The target was a phosphopantetheine attachment site from Actinomycetes: MGCEISVSDASNEVVEVVAREMGKILTAPPLGSSDDFFLCGGDSLRAVELISRITSRYQPVTSEGESALGSELLLAIFDEATPRGIAAIVERHIEARNH

The starting design was a 78-residue minibinder: SNPIIELLLALLIIELAEINAVYNPYEKEQVKKARKEPSASPESILALKIEIAKPQLKAYRPVVSEYKKMIAEVKANN

Modelled complex:
Amino acid sequence: MGCEISVSDASNEVVEVVAREMGKILTAPPLGSSDDFFLCGGDSLRAVELISRITSRYQPVTSEGESALGSELLLAIFDEATPRGIAAIVERHIEARNH
Amino acid sequence: SNPIIELLLALLIIELAEINAVYNPYEKEQVKKARKEPSASPESILALKIEIAKPQLKAYRPVVSEYKKMIAEVKANN
């Protein structure tokens, strides 16, 4: 089983950002793309902090302070709290806004 | 900008924090106790935290599911 499977293209950028943010909150290295935030030591308070950081990076400003991304992430994170799952939501939200 | 949805999200966060208030002190006590054991290791402490996290996640999920239903109902009535 080799560790030469690393992929260095830009398609994984959001996954890598989420993984690093999860690690920072947990005082750990970046999580693997399928590692569950709660099963790696997270809780709901740290999940809210994570969502705040992700929202600030990908939806930093609204005129009213509302964050549709943040609300969507809050409701979804308890079903699948992995970097891959969170990144999929972020990417869909960014694409919907840009069209 | 729907004030009812904003209220529901704030209430969700409060209810999740109440669950944390039960589990966080319990985890701290269990970890403190486990660190006093001669067999304690970084691996055994991590395993303990993971085992405590599992029921905590199970406690979150029905709360979140209920709030998802309420928010969906508000959206359907708009």

The site combined a hydrophobic patch (target Phe38, Leu74, Leu75 and Phe78) with polar edges (target Asp43, Ser44, Glu66 and Asp79). The binder faced it with Leu9, Leu12, Ile13, Leu16 and Asn20 from its helix 1, and Leu57, Tyr60, Arg61, Val64, Lys68 and Ile71 from its helix 2.

All structures and binding outcomes here were computed, and none was measured. Each candidate was made by editing the incumbent, the best binder up to that point, and was compared with it.

## Candidate 1: Pro55→Met

Binder Pro55, in helix 2, had no steady target contact. Pro55→Met was flagged for a large predicted affinity gain, and the candidate became the incumbent. Met55 made no steady contact either, but binder Ala53 now rested against target Leu39. Proline disrupts helical hydrogen bonding, so removing it probably let the helix sit better against the target.

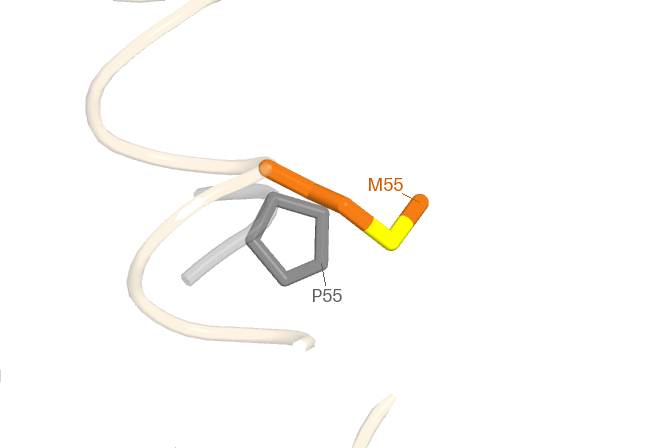
Pro55→Met, with the old side chain gray and the new one orange; target residues, blue in close-ups, were too distant to draw. Dashes in these pictures mark polar contacts in a single prediction; a bond that most other predictions lack is treated as absent in the text.

## Candidate 2: Glu6→Asn

Binder Glu6, early in helix 1, had no lasting contact with the target. In terms of predicted binding, Glu6→Asn left the binder on par with the incumbent, and it was not kept. Asn6 only grazed target Glu66, which suggested that removing the negative charge here mattered little.

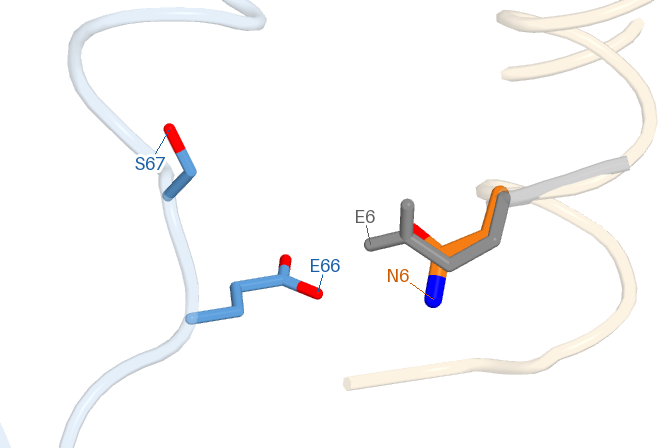
Glu6→Asn, with target Glu66 and Ser67.

## Candidate 3: Glu6→Met, Leu9→Arg, Ile71→Ala

Binder Glu6 had no steady partner, Leu9 brushed target Ser71, Leu74 and Leu75, and binder Ile71 lay against target Leu75. Binding was modelled for the three edits together, which hurt it severely, and the incumbent stayed. The candidate could not be placed reliably on the target. A charge beside the target's leucines, a shortened side chain at position 71, or both may have been responsible, but no edit was isolated.

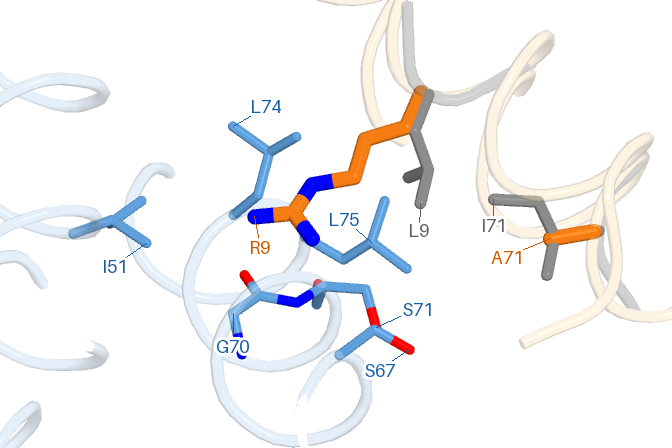
Leu9→Arg and Ile71→Ala laid onto the incumbent's pose, with target residues including Ser71, Leu74 and Leu75.

## Candidate 4: Glu6→Lys

This edit reversed the charge of binder Glu6, which made no regular target contact. One would expect the Glu6→Lys variant to bind about as tightly as the incumbent, which was retained. Lys6 found no steady partner either, so the position appeared indifferent to charge.

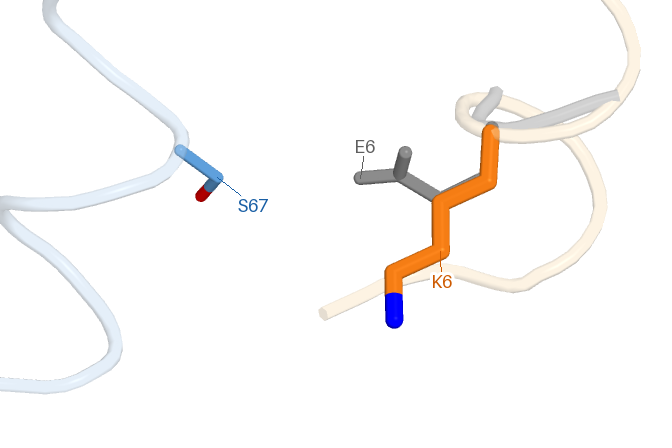
Glu6→Lys, with target Ser67.

## Candidate 5: Arg61→Met

Binder Arg61, in helix 2, hydrogen-bonded to the backbone of target Phe78. Arg61→Met was flagged for a large predicted affinity loss and was dropped. No dependable binding pose emerged. Methionine is long but cannot donate a side-chain hydrogen bond, so the loss of that polar anchor was a likely cause.

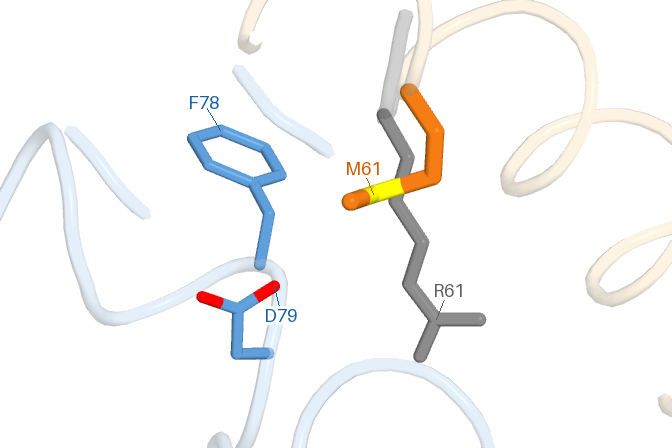
Arg61→Met laid onto the incumbent's pose, with target Phe78 and Asp79.

## Candidate 6: Tyr60→His

Binder Tyr60, in helix 2, nestled against target Phe38, Ser44 and Phe78 and hydrogen-bonded to the Ser44 backbone. In terms of predicted binding, Tyr60→His made the binder far inferior to the incumbent, and it was discarded. Its placement on the target was uncertain. The smaller, more polar histidine probably could not both cover the phenylalanines and reach the serine.

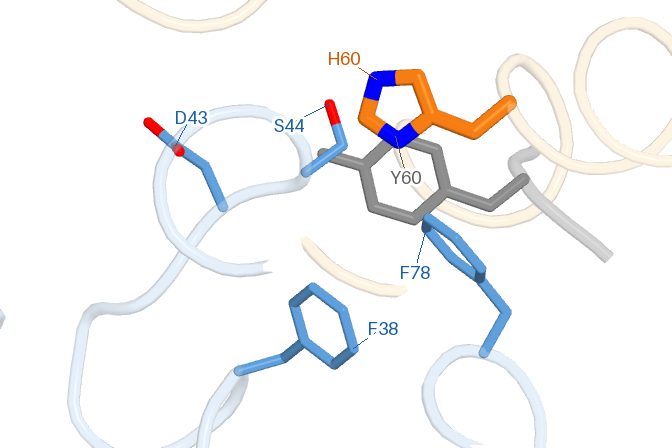
Tyr60→His, with target Phe38, Asp43, Ser44 and Phe78.

## Candidate 7: Leu57→Val

Binder Leu57, in helix 2, leaned on target Phe38. Binding was modelled for Leu57→Val, which hurt it, so leucine stayed. Val57 still met target Phe38, and the contacts alone did not explain the loss. Valine's shorter reach or its lower preference for helices may have contributed.

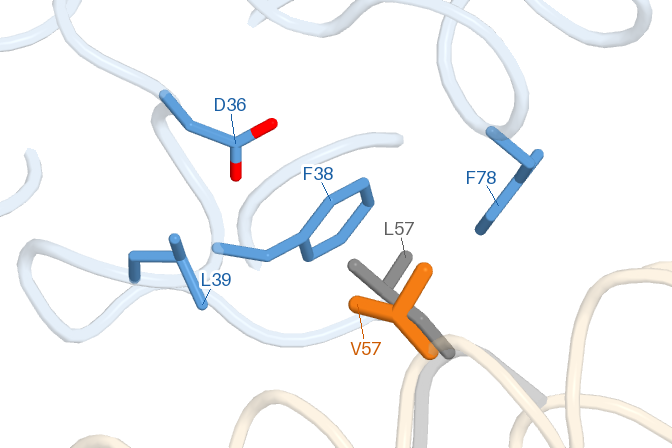
Leu57→Val, with target Asp36, Phe38, Leu39 and Phe78.

## Candidate 8: Asn24→His

Binder Asn24, in helix 1, lightly touched target Asp43. One would expect the Asn24→His variant to bind roughly as well as the incumbent, and it was not adopted. His24 had no steady target contact, suggesting that the light touch had been worth little in this design.

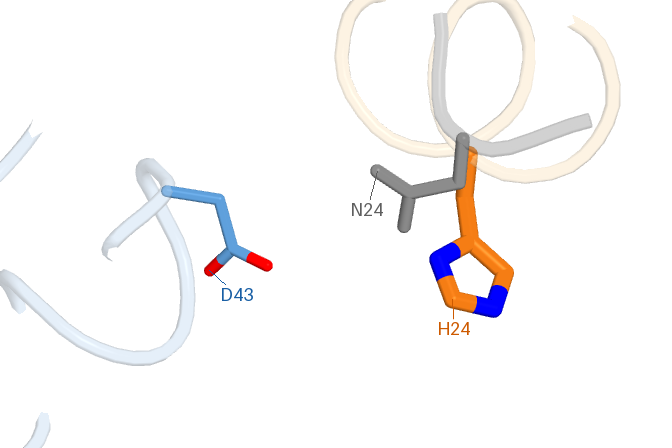
Asn24→His, with target Asp43.

## Candidate 9: Leu46→Gln

Binder Leu46, in helix 2, had no persistent target contact. Leu46→Gln was flagged for a predicted affinity gain and was carried forward. Gln46 skimmed target Cys3 and Leu39, and binder Lys54 settled against that same leucine, while binder Leu16 lost its backbone hydrogen bond to target Ser44. A polar side chain may have suited this rim position better, though the mixed contact changes gave no clear explanation.

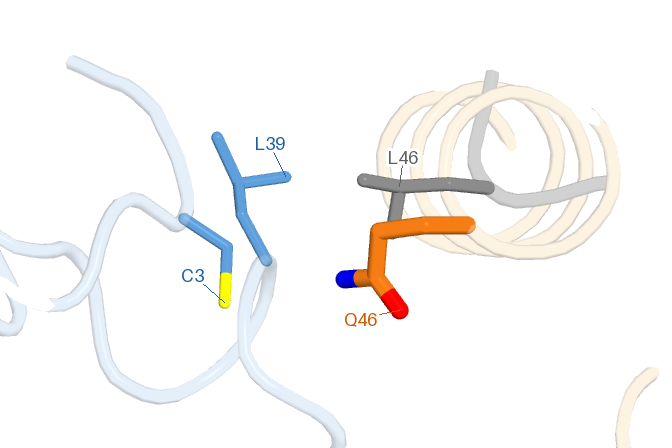
Leu46→Gln, with target Cys3 and Leu39.

## Candidate 10: Lys58→Glu

Binder Lys58, in helix 2, had no steady partner on the target. In terms of predicted binding, Lys58→Glu put the binder level with the incumbent, which stayed. Glu58 also remained clear of the target, presumably too far away for the reversed charge to matter.

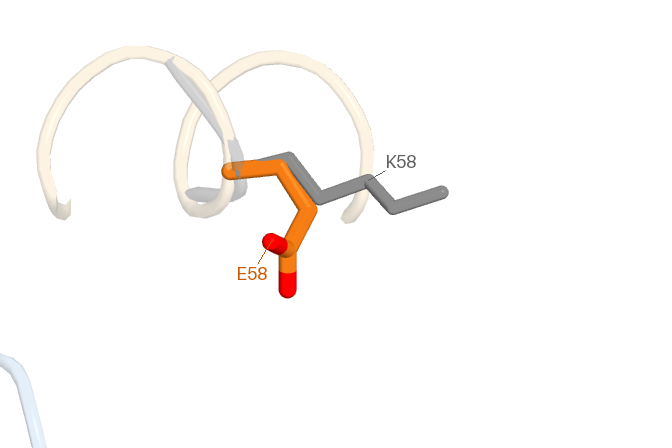
Lys58→Glu, with no target residue near enough to draw.

## Candidate 11: Asn20→Asp, Arg61→Gln, Pro62→Lys

Binder Asn20 lay against target Asp43 and hydrogen-bonded to target Ser44. Binder Arg61 bonded to the backbone of target Phe78, while binder Pro62 had no steady contact. Binding was modelled for the three edits together, which helped it, and all three entered the incumbent.

Asp20 kept the bond to target Ser44 and added bonds to the backbone of target Ser44 and Leu45. These residues began a helix, where free backbone NH groups suit a carboxylate, and this may have outweighed the like charge of nearby target Asp43. Gln61 kept the backbone bond to target Phe78 and also packed against that residue. Lys62 made no steady contact, but removing another proline may have steadied helix 2.

Elsewhere, binder Leu16 regained its bond to target Ser44, binder Tyr60 met target Asp43, and binder Glu6 came near the like-charged target Glu66. Binder Ile13 and Lys54 lost contact with target Val48 and Leu39, respectively. No single edit could be credited.

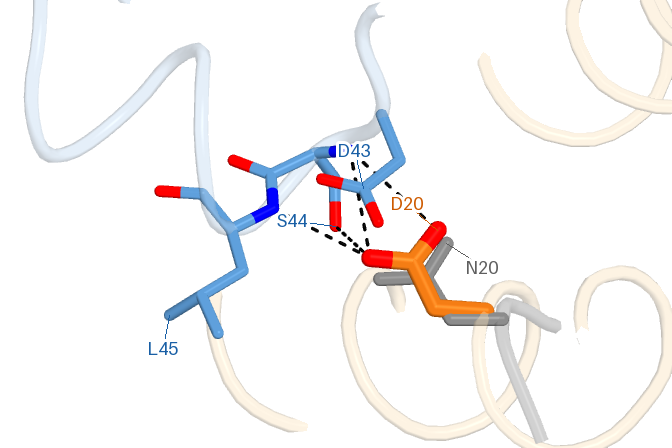
Asn20→Asp, with target Asp43, Ser44 and Leu45.

## Candidate 12: Asn2→Phe, Leu9→His, Tyr60→Phe

Binder Asn2, in the opening loop, grazed target Glu66, and binder Leu9 rested on target Leu75. Binder Tyr60 contacted target Phe38, Asp43, Ser44 and Phe78 and bonded to the Ser44 backbone. One would expect this variant to bind more weakly than the incumbent, and it was set aside.

Phe2 had no steady contact, His9 shifted to target Ser71 and Leu74, and binder Ile13 regained target Val48. Phe60 kept most of the ring's packing but lost the hydrogen bond and the contact with target Asp43. The missing hydroxyl or the more polar residue at position 9 could have explained the loss, but their effects were not separated.

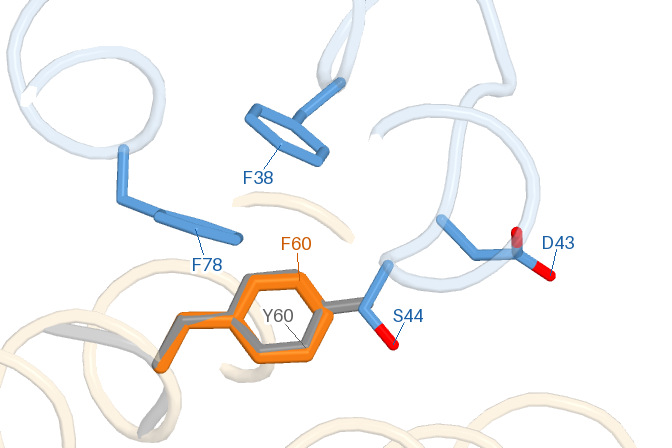
Tyr60→Phe, with target Phe38, Asp43, Ser44 and Phe78.

## Candidate 13: Leu9→Arg, Leu12→Tyr, Lys68→Arg

Binder Leu9 and Leu12 covered target Leu75 and Leu74, respectively. Binder Lys68 lay along target Leu75, bonded to its backbone and formed a salt bridge with target Asp79. The combination was flagged for a large predicted affinity loss and was not kept. It gave no trustworthy pose from which to read contacts. Leu9→Arg had also appeared in candidate 3, making a charge against the hydrophobic patch a suspect, although the bulkier Tyr12 or Arg68 could also have interfered.

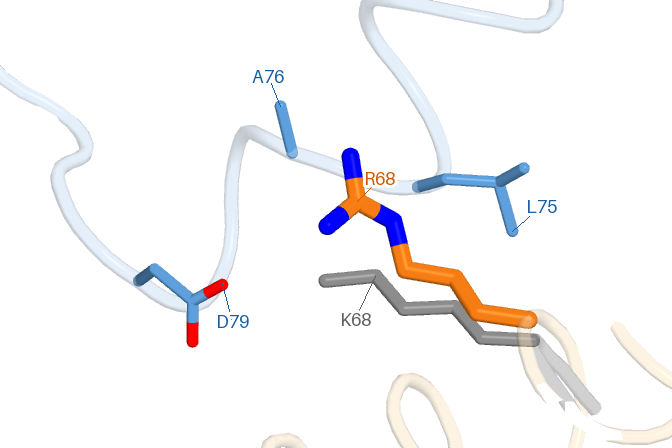
Lys68→Arg laid onto the incumbent's pose, with target Leu75, Ala76 and Asp79.

## Candidate 14: Ile50→Val

Binder Ile50, in helix 2, made glancing contact with target Leu39. In terms of predicted binding, Ile50→Val left the binder on par with the incumbent, and it was not taken up. Val50 touched the same leucine just as lightly, so the extra carbon had apparently added little.

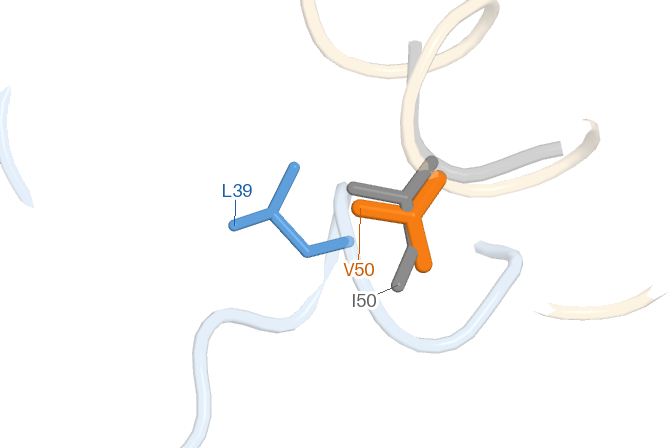
Ile50→Val, with target Leu39.

## Candidate 15: Val64→Ala

Binder Val64, in helix 2, sat against target Leu75 and Phe78. Binding was modelled for Val64→Ala, which neither helped nor hurt it appreciably, and valine stayed. Ala64 only brushed target Phe78. The contacts did not explain this tolerance, though alanine's strong helix preference may have offset the lost packing.

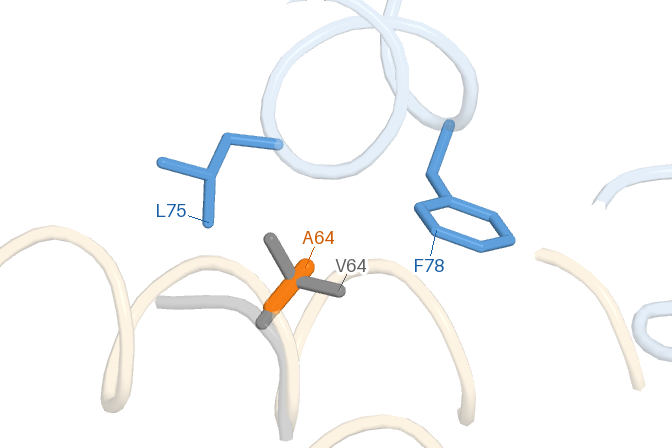
Val64→Ala, with target Leu75 and Phe78.

## Candidate 16: Ile13→Met, Ala53→Tyr, Leu57→Tyr

Binder Ile13 met target Leu74, binder Ala53 met target Leu39, and binder Leu57 met target Phe38 and Phe78. One would expect this variant to bind about as tightly as the incumbent, which remained in place.

All three positions kept their partners. Met13 added target Val48, Tyr53 added target Gly41, and Tyr57 added target Leu39 and Asp36, hydrogen-bonding to the latter. Binder Gln61 stopped packing against target Phe78. The wider footprint brought no predicted gain, perhaps because accommodating larger side chains cost as much as it returned.

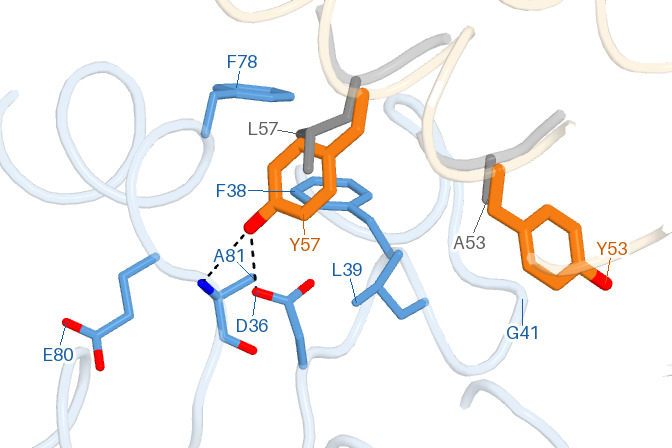
Leu57→Tyr and Ala53→Tyr, with target residues including Asp36, Phe38, Leu39, Gly41 and Phe78.

## The resulting design

The best design overall was candidate 11: SNPIIELLLALLIIELAEIDAVYNPYEKEQVKKARKEPSASPESIQALKIEIAKMQLKAYQKVVSEYKKMIAEVKANN

It carried Pro55→Met, Leu46→Gln, Asn20→Asp, Arg61→Gln and Pro62→Lys. It was predicted to bind far better than the starting design, and its interface was modelled with confidence.

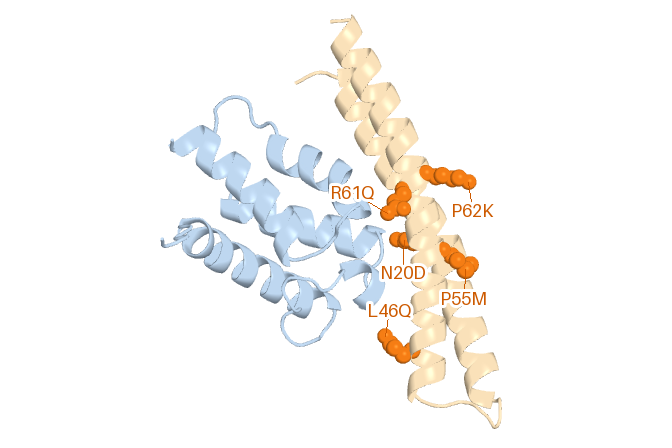
The whole final complex, with the target pale blue, the binder pale orange and the side chains that differ from the start as orange spheres.

## What the target wanted

The predictions favored hydrophobic cover for the target's patch, with binder Leu9, Leu12, Ile13 and Ile71 over target Leu74 and Leu75, and binder Leu57 and Tyr60 over target Phe38 and Phe78. Binder position 57 preferred something larger than valine, and position 60 did best with tyrosine, which supplied both a ring and a hydrogen bond.

Around that patch, they favored polar side chains that reached the target's backbone: a donor such as arginine or glutamine at binder position 61, and aspartate at position 20, though Asp20 and Gln61 were tested only as part of a group. Binder Lys68 paired with target Asp79 but was never edited alone. Away from the main contacts, the predictions strongly favored methionine over proline at binder position 55, and also favored glutamine over leucine at 46. The single edits at binder positions 6, 24, 50, 58 and 64 made little difference.

The predictions argued against histidine at binder position 60, methionine at 61 and valine at 57. Less certainly, since other edits always came along, they also argued against removing the hydroxyl of binder Tyr60 or placing a charged or polar residue at position 9.